The target is an SRPBCC family protein from Hymenobacter, or possibly one domain of it; proteins of this fold typically enclose a hydrophobic ligand cavity.

Target: MNVLINPSAPVQTRQHLVINATPARVWAVLTHIDGWAAWQPAIKRPRLRGALAAGTSFDWKSSGVGIRSELHTVAPAAEFGWTGHSLGTFAIHNWTLRAVPGGTEVTVDESMEGMLARLFKGALTRGLATGTVQWLSLLKAEAEK

The site combined strand residues (Val65, His85, Ser86, Thr89, Phe90, Met112, Glu113), helix residues (Met115, Leu116, Arg118, Leu119, Ala123, Leu124) and nearby loops (Ser63, Gly64, Leu87, Gly88, Gly114, Phe120). Much of it was greasy, with polar groups and exposed backbone around the edges. The binder was an antibody Fv, with heavy chain HC and light chain LC, each numbered sequentially from its first residue.

Starting design: VH: QVQLVQSGAEVKKPGSSVKVSCKASGGVSISPGVSWVRQAPGQGLEWMGWILAAFGITNYAQKFQGRVIITADESSNTAYMELNSLKSEDTAVYYCAKLLLEDDYRKPDSLLMVIEIWGQGTMVTVSS VL: DIVLTQTPLSLPVSLGDQASISCRSSQSVKEDDEYLAIHWYLQKPGQSPKLLIYKVSNRASGVPDRFSGSGSGTDFTLKISRVEAEDLGVYFCSQTNKLGRITFGAGTKLELK

In silico complex, binder last:
């Protein structure tokens, strides 16, 4: 990962599961940013503004909140990471894919900081954890089709 | 005209509860957040709390902590405020209002929160 | 919590007068603390409040340029260059503290002499 999660951030989560699909298949579903809304209903109009490469930005909405993101790591079938700026928060999202018996183990590490994260760290930690579990579940369902 | 439409006036007995609804329409969304403010007859404005539904966060004024519950249903574009253990001092017009949030994304520690668009108000009268 | 002190509480005017309303905050706004900025609302008789000025000096959509806001630190001012009949009502200043809690001033009633 070109950018690690911030270990001092007030809000953090680490979640994982095994997807019964190859790393290449999981990668294709995960990194098709423009297609996220088809399987992740919380997302509106994600738009990658260039090549799938470190330094490329994408804008999107989640639950009516606009997010400005930038890819920091694009390592095919292995590592995918971005940063995100949203109202009073800055977040780092790091996805790791690893081949295992039974398919692909997907691990997501996330950190979130900023005014809202400091003030509401309990609620945002629970929300981030719940949201990340849901992301993984939906990715699993889509990748296994 | 009115972009936030609140439920109608209510008359309540002391010790009961009231739940006021606030439906956004006309291109207005309850996202990112809604604030509730009350105004007793002849008095000023008193902030009660807000919800940032997109973040799953509520924040309540200390005076109302434990008595107020603010919720939102994004699918119906509707926010709610419930006030429990009503007293005669709770007689007021209750307003919902949409929050405007702005930040400089280079400074996530700086978030502007402004009450922007107000509902028409709901009169709640608490009397024996 | 922040305490906002408005002066005067009642401001009698004639139409065409210049009016000036003061709001003093118990907490100083430092150069990088935009979340502590003062906002202004007008509540006309029988109506809901409406946002007039936000972030000290920015007029909300549709607000005439006879309204202006200024100030820094603890002292903020709303000015009306020429009062019109539609400007009558109660003016409230507002501020959000570092815990995201919102405070209003007691209000200033702008009324005809």
């Amino acid at each position: 990962m070109n950018v690690l999660i911030n270990p001092s951030a007030p809000v953090q989560t680490r979640q994982h599961l095994v997807i019964n699909a190859t790393p290449a298949r999981v990668w294709a579903v995960l990194t098709h940013i423009d297609g996220w809304a088809a399987w992740q209903p919380a997302i509106k109009r994600p738009r990658l503004r260039g090549a799938l490469a470190a330094g490329t930005s994408f804008d999107w909405k989640s639950s009516g909140v606009g997010i400005r993101s930038e890819l920091h790591t694009v390592a095919p079938a292995a590592e995918f990471g971005w940063t995100g700026h949203s109202l009073g928060t800055f977040a780092i999202h790091n996805w790791t894919l690893r081949a295992v018996p039974g398919g692909t183990e997907v691990t997501v590490d996330e950190s979130m900081e900023g005014m809202l994260a400091r003030l509401f760290k309990g609620a945002l930690t629970r929300g981030l954890a719940t949201g990340t579990v849901q992301w993984l579940s939906l990715l699993k369902a889509e990748a296994e089709k | 005209q009115v972009q936030l439409v609140q439920s109608g006036a209510e008359v309540k007995k002391p010790g009961s509860s009231v739940k006021v609804s606030c439906k956004a329409s006309g291109g207005v969304s309850i996202s990112p957040g809604v604030s509730w403010v009350r105004q007793a007859p002849g008095q000023g404005l008193e902030w009660m709390g807000w919800i940032l539904a997109a973040f799953g966060i509520t924040n309540y004024a200390q005076k109302f902590q434990g008595r107020v519950i603010i919720t939102a249903d994004e699918s119906s574009n509707t926010a709610y405020m419930e006030l429990n253990s009503l007293k005669s001092e709770d007689t007021a017009v209750y307003y919902c209002a949409k929050l405007l949030l702005e930040d400089d994304y280079r400074k996530p520690d700086s978030l502007l929160m402004v009450i922007e668009i107000w509902g028409q108000g709901t009169m709640v009268t608490v009397s024996s | 919590d922040i305490v906002l002190t408005q002066t005067p509480l009642s401001l009698p005017v004639s139409l065409g007068d210049q009016a000036s309303i003061s709001c003093r905050s118990s907490q100083s706004v430092k150069e990088d603390d935009e979340y502590l900025a003062i906002h202004w609302y007008l509540q006309k008789p029988g109506q809901s409040p409406k946002l007039l000025i936000y972030k000290v000096s920015n007029r909300a959509s549709g607000v005439p340029d006879r309204f202006s806001g200024s100030g820094s630190g603890t002292d903020f001012t709303l000015k009306i260059s020429r009062v019109e009949a539609e400007d009558l009502g109660v003016y409230f200043c507002s501020q959000t503290n570092k815990l995201g809690r919102i405070t209003f001033g007691a209000g200033t009633k702008l009324e005809l002499k």

All structures and all effects on binding described here were computed; none was measured. In the starting model, HC Phe55 sat on target Val65, Leu87, Leu116 and Leu124, HC Leu111 covered Leu87, Gly88, Met115 and Leu116, and HC Asp109 formed a salt bridge with Arg118. This design was the first running best.

Trial 1 made one swap in CDR-H3, HC L111T. Leu111 had rested on target Leu87, Gly88, Met115 and Leu116. The swap was predicted to impair binding severely, and the running best stayed as it was. The model gave Thr111 no reliable placement, so its contacts cannot be read. A plausible reason is that a shorter, partly polar side chain suited this greasy patch poorly.

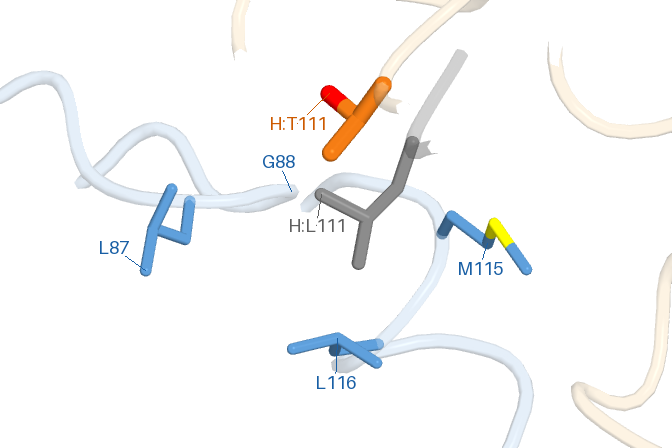
HC L111T beside target Leu87, Gly88, Met115 and Leu116, with the old side chain in gray, the new one in orange and the target's residues in blue. Throughout, dashed lines are the polar contacts of just the one model drawn; some don't hold up in repeat predictions, and the text doesn't count them.

Trial 2 tested HC Y105W, also in CDR-H3. Tyr105 had lain against target His85 and bonded to it through its own backbone. Computed binding was essentially unchanged, so the swap was not carried forward. Trp105 kept the packing on His85 but not the backbone hydrogen bond. Both side chains are large aromatics with a polar group, which may be why one could stand in for the other.

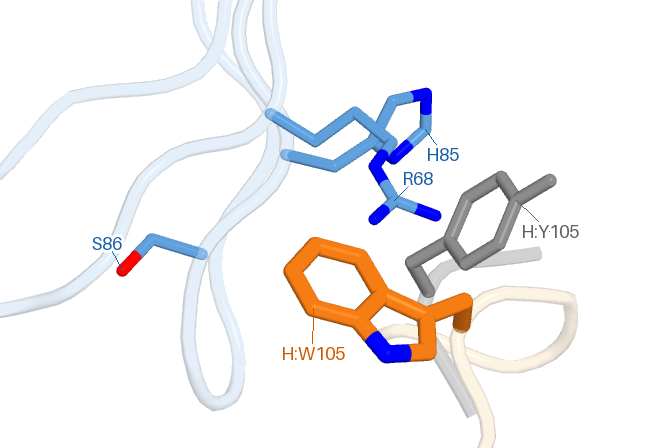
HC Y105W with target Arg68, His85 and Ser86.

Trial 3 moved to CDR-H2 with HC F55T, replacing the ring that had covered target Val65, Leu87, Leu116 and Leu124. Little change in binding was predicted, and the running best was kept. Thr55 had no lasting contact, but the binder shifted: HC Trp50 and Asn59 now met Leu119, and HC Pro108 met Glu113. These new contacts may have offset the lost ring.

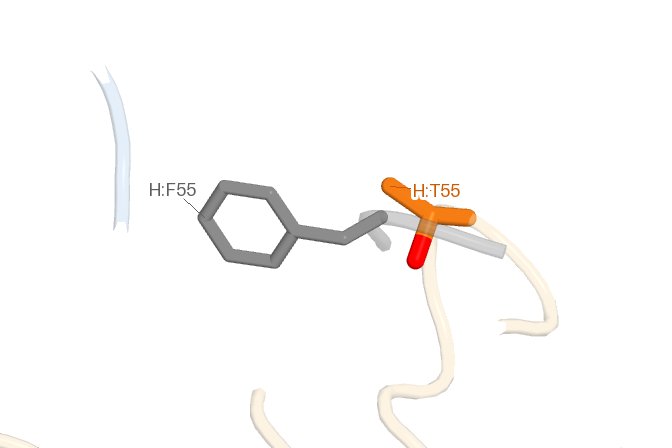
HC F55T, with the old binder laid onto the new pose and no target residue close enough to be drawn.

Trial 4 was HC S110Q, in CDR-H3 beside Leu111. Ser110 had made no lasting contact with the target. The swap was predicted to improve binding and became part of the running best. Gln110 did not touch the target consistently either, and HC Ala54 lost its contact with Val65, so the contacts leave the gain unexplained.

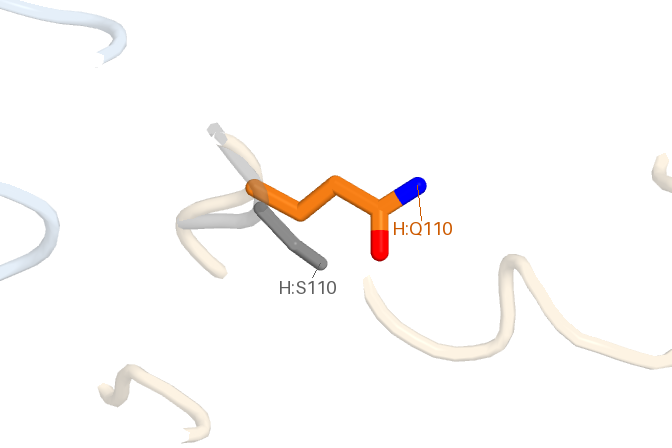
HC S110Q, with no target residue close enough to be drawn.

Trial 5 joined two CDR-H3 swaps, HC L101F/L111D. Leu101 had packed against target Leu87, and Leu111 against Leu87 and Leu116. The pair was expected to hurt binding badly, and the running best stood. Neither new side chain was placed reliably. A negative charge facing leucines is a likely problem, though the trial cannot separate Asp111 from Phe101.

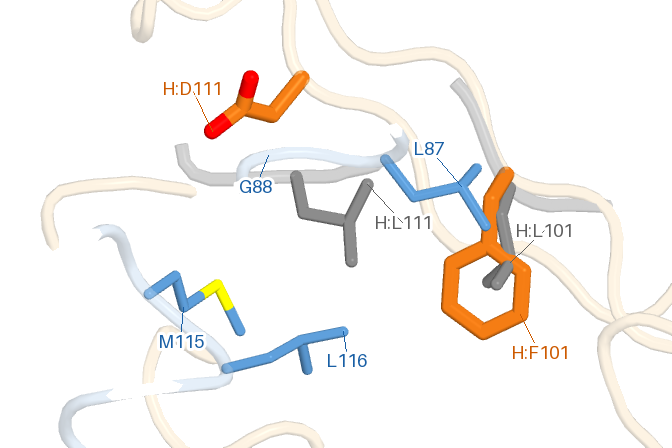
HC L101F/L111D near target Leu87, Gly88, Met115 and Leu116.

Trial 6 combined HC Y105F/P108E. Tyr105 had packed on target Arg68 and His85, while Pro108 had only grazed Gly88, Gly114 and Met115. Computed binding went down sharply, and neither swap was kept. Phe105 retained His85 but not Arg68, Glu108 gained no firm contact, and HC Asp103 and Asp109 each lost one. Removing the tyrosine's hydroxyl and adding a charge could both have contributed.

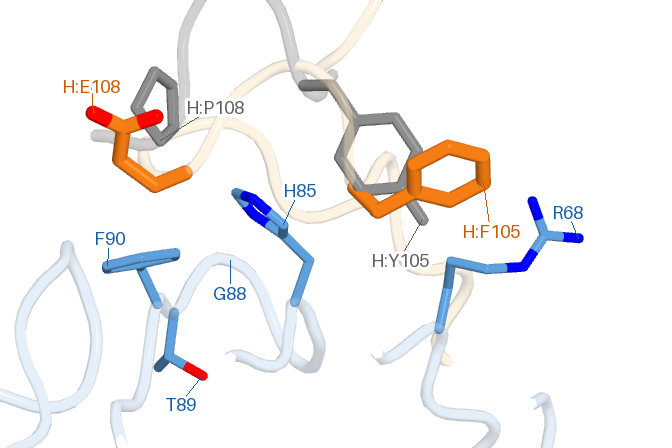
HC Y105F/P108E with target Arg68, His85, Gly88, Thr89 and Phe90.

Trial 7 brought together HC P32N/D103S and LC Y35S. Pro32 had made only slight contact with target Leu87; Asp103 had packed on Leu87 and Gly88, with side-chain hydrogen bonds to their backbones; LC Tyr35 had no lasting contact. The set was predicted to improve binding, and all three swaps were carried forward. Ser103 now bonded to the backbone of Ser86, Asn32 lightly touched Gly64 and Val65, and HC Pro108 packed on Thr89 and Gly114. Serine's small, uncharged side chain may have allowed a closer fit, but the gain cannot be assigned to any one swap.

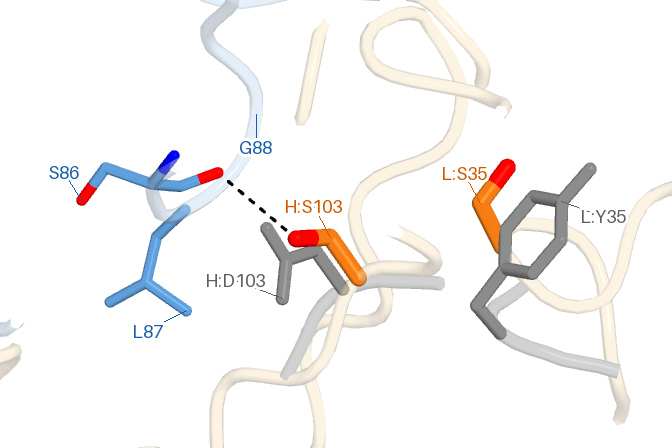
HC D103S and LC Y35S, with target Ser86, Leu87 and Gly88.

Trial 8 paired HC L111G with LC G100L, in CDR-L3. Leu111 had covered target Leu87, Gly88 and Leu116, while LC Gly100 had only brushed Met115 and Leu119. Computed binding went up, and both swaps joined the running best. The pose shifted: LC Leu100 packed on Met115 and Leu119, HC Gly111 scarcely met Met115, and HC Tyr105 reached Phe90. Greasy contact supplied by the light chain may have compensated for the leucine removed from the heavy chain, although the two swaps were not tested apart.

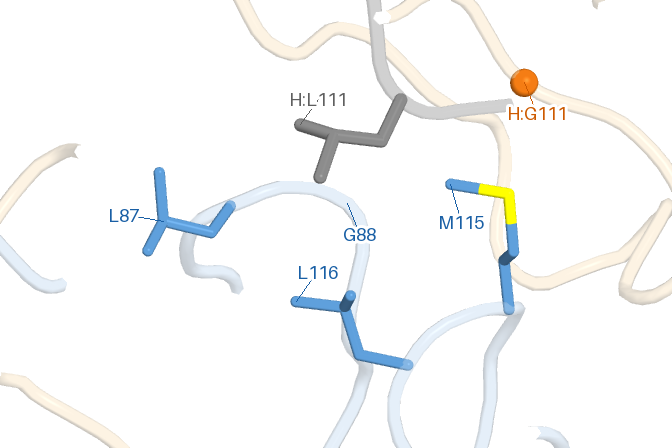
HC L111G near target Leu87, Gly88, Met115 and Leu116.

Trial 9 changed three positions, HC S29H/A54Q/F55I. Ser29 had packed on target Gly64 and hydrogen-bonded to its backbone, Ala54 had rested on Val65, and Phe55 had spanned Leu87, Thr89, Met112, Leu116 and Leu124. The combination was predicted to impair binding greatly, leaving the running best in place. His29 lost Gly64, Gln54 kept Val65, and Ile55 retained only Leu124. The smaller, non-aromatic Ile55 probably covered too little surface, but the loss at Ser29 may also have mattered.

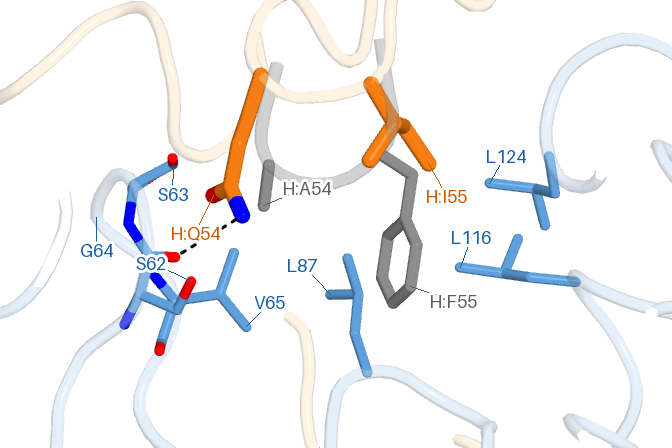
HC A54Q/F55I with target Ser62, Ser63, Gly64, Val65, Leu87, Leu116 and Leu124.

Trial 10 tested HC Y105F alone. Tyr105 now packed on target His85, Thr89, Phe90 and Glu113, with a backbone-to-backbone hydrogen bond to Gly88. Removing one hydroxyl was expected to hurt binding badly, and the running best was unchanged. Phe105 kept only His85. The loss suggests that an aromatic ring without a polar group was not enough here.

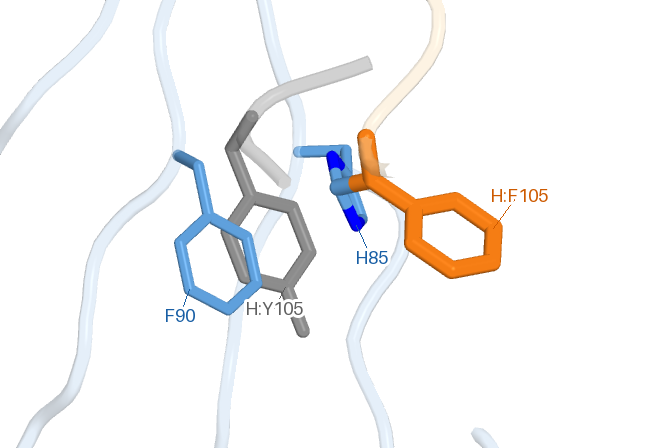
HC Y105F with target His85 and Phe90, the old binder laid onto the new pose.

Trial 11 combined HC S29K with LC L100F. Ser29 had held target Gly64 by packing and a side-chain hydrogen bond to its backbone; LC Leu100 had packed on Met115 and Leu119. A large drop in binding was predicted, so neither swap was adopted. LC Phe100 kept both contacts and added Leu116, whereas Lys29 had no lasting contact. Long, charged Lys29 may have fitted poorly where small Ser29 had sat, though the larger LC side chain cannot be cleared of blame.

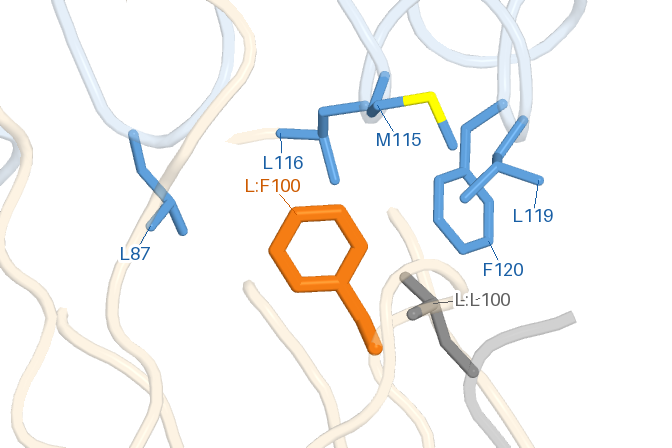
LC L100F with target Leu87, Met115, Leu116, Leu119 and Phe120.

Trial 12 was HC P108T. Pro108 had packed on target Gly114, and its backbone had bonded to Arg118. The swap was predicted to impair binding clearly, though less drastically than the pair before it, and the running best remained. Thr108 instead made a backbone-to-backbone bond with Met115, and HC Tyr105 lost Glu113. Replacing rigid proline with a more flexible residue may have disturbed the loop.

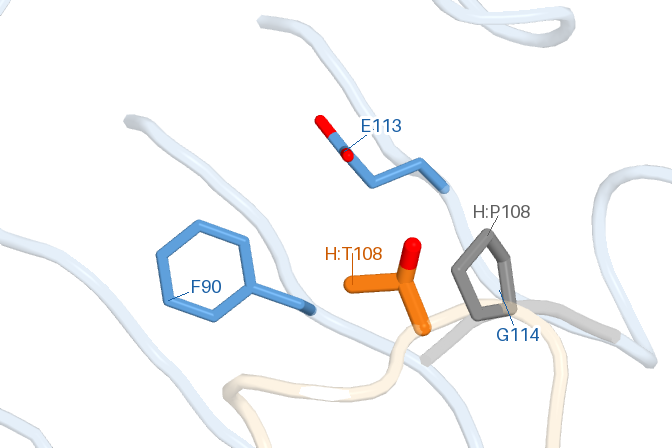
HC P108T with target Phe90, Glu113 and Gly114, the old binder laid onto the new pose.

Trial 13 joined HC L52A/F55I in CDR-H2. Leu52 had packed on target Leu116, and Phe55 had covered Leu87, Thr89, Met112, Leu116 and Leu124. Computed binding fell heavily, and the running best held. Ala52 just touched Leu87, Ile55 kept Leu87 and Leu124, and the pose shifted away from several other contacts. Both swaps reduced greasy bulk, the likeliest cause, but their shares are unknown.

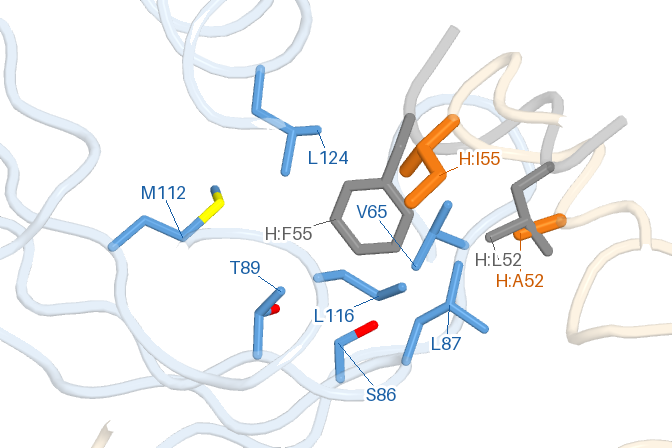
HC L52A/F55I with target Val65, Ser86, Leu87, Thr89, Met112, Leu116 and Leu124.

Trial 14 tried HC Y105N. Tyr105 had packed on target His85, Thr89, Phe90 and Glu113 and bonded to Gly88 through its backbone. The swap was predicted to weaken binding severely and was not kept. Asn105 packed on His85 and hydrogen-bonded to it, but lost the other contacts. A polar group without the large ring was apparently insufficient.

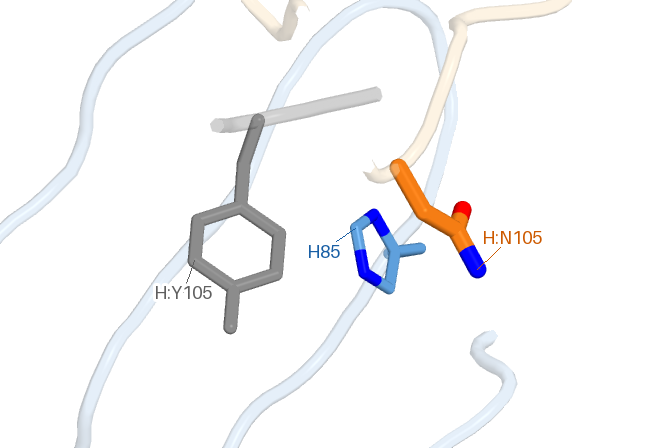
HC Y105N with target His85, the old binder laid onto the new pose.

The overall best was therefore the design from trial 8, carrying HC P32N/D103S/S110Q/L111G and LC Y35S/G100L. Its predicted binding was far better than that of the start.

Final design: VH: QVQLVQSGAEVKKPGSSVKVSCKASGGVSISNGVSWVRQAPGQGLEWMGWILAAFGITNYAQKFQGRVIITADESSNTAYMELNSLKSEDTAVYYCAKLLLESDYRKPDQGLMVIEIWGQGTMVTVSS VL: DIVLTQTPLSLPVSLGDQASISCRSSQSVKEDDESLAIHWYLQKPGQSPKLLIYKVSNRASGVPDRFSGSGSGTDFTLKISRVEAEDLGVYFCSQTNKLLRITFGAGTKLELK

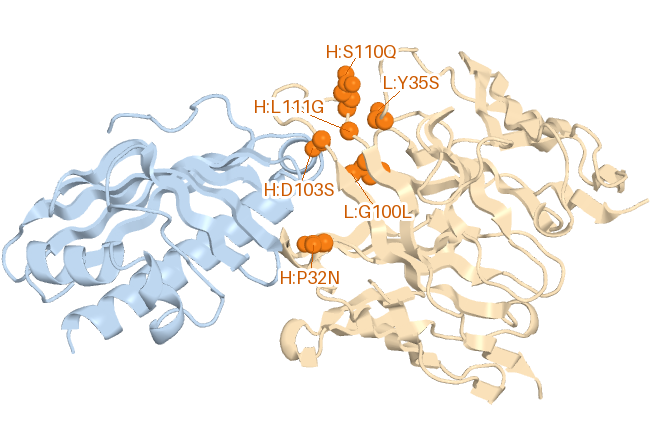
The whole final complex, with the target in pale blue, the binder in pale orange and the side chains that differ from the start as orange spheres.

For this target, the predictions favored a large aromatic with a polar group at HC 105, beside His85, Thr89, Phe90 and Glu113. Tyr served best; Trp matched it only in the starting design, while Phe and Asn failed when tested alone in the later one. They also favored greasy bulk at HC 52 and 55 against Leu87, Met112, Leu116 and Leu124, but Phe55 was less clearly essential: Thr was tolerated early on, and Ile failed only alongside other swaps. Pro at HC 108 was worth keeping, and small Ser at HC 29 looked suited to Gly64, though its replacements were never tested alone. At HC 111, Thr failed alone and Asp failed in a pair; Gly succeeded together with LC Leu100, which covered Met115 and Leu119. The safest reading is to keep those two swaps together, and to avoid placing polar or charged side chains against the leucine-rich surface.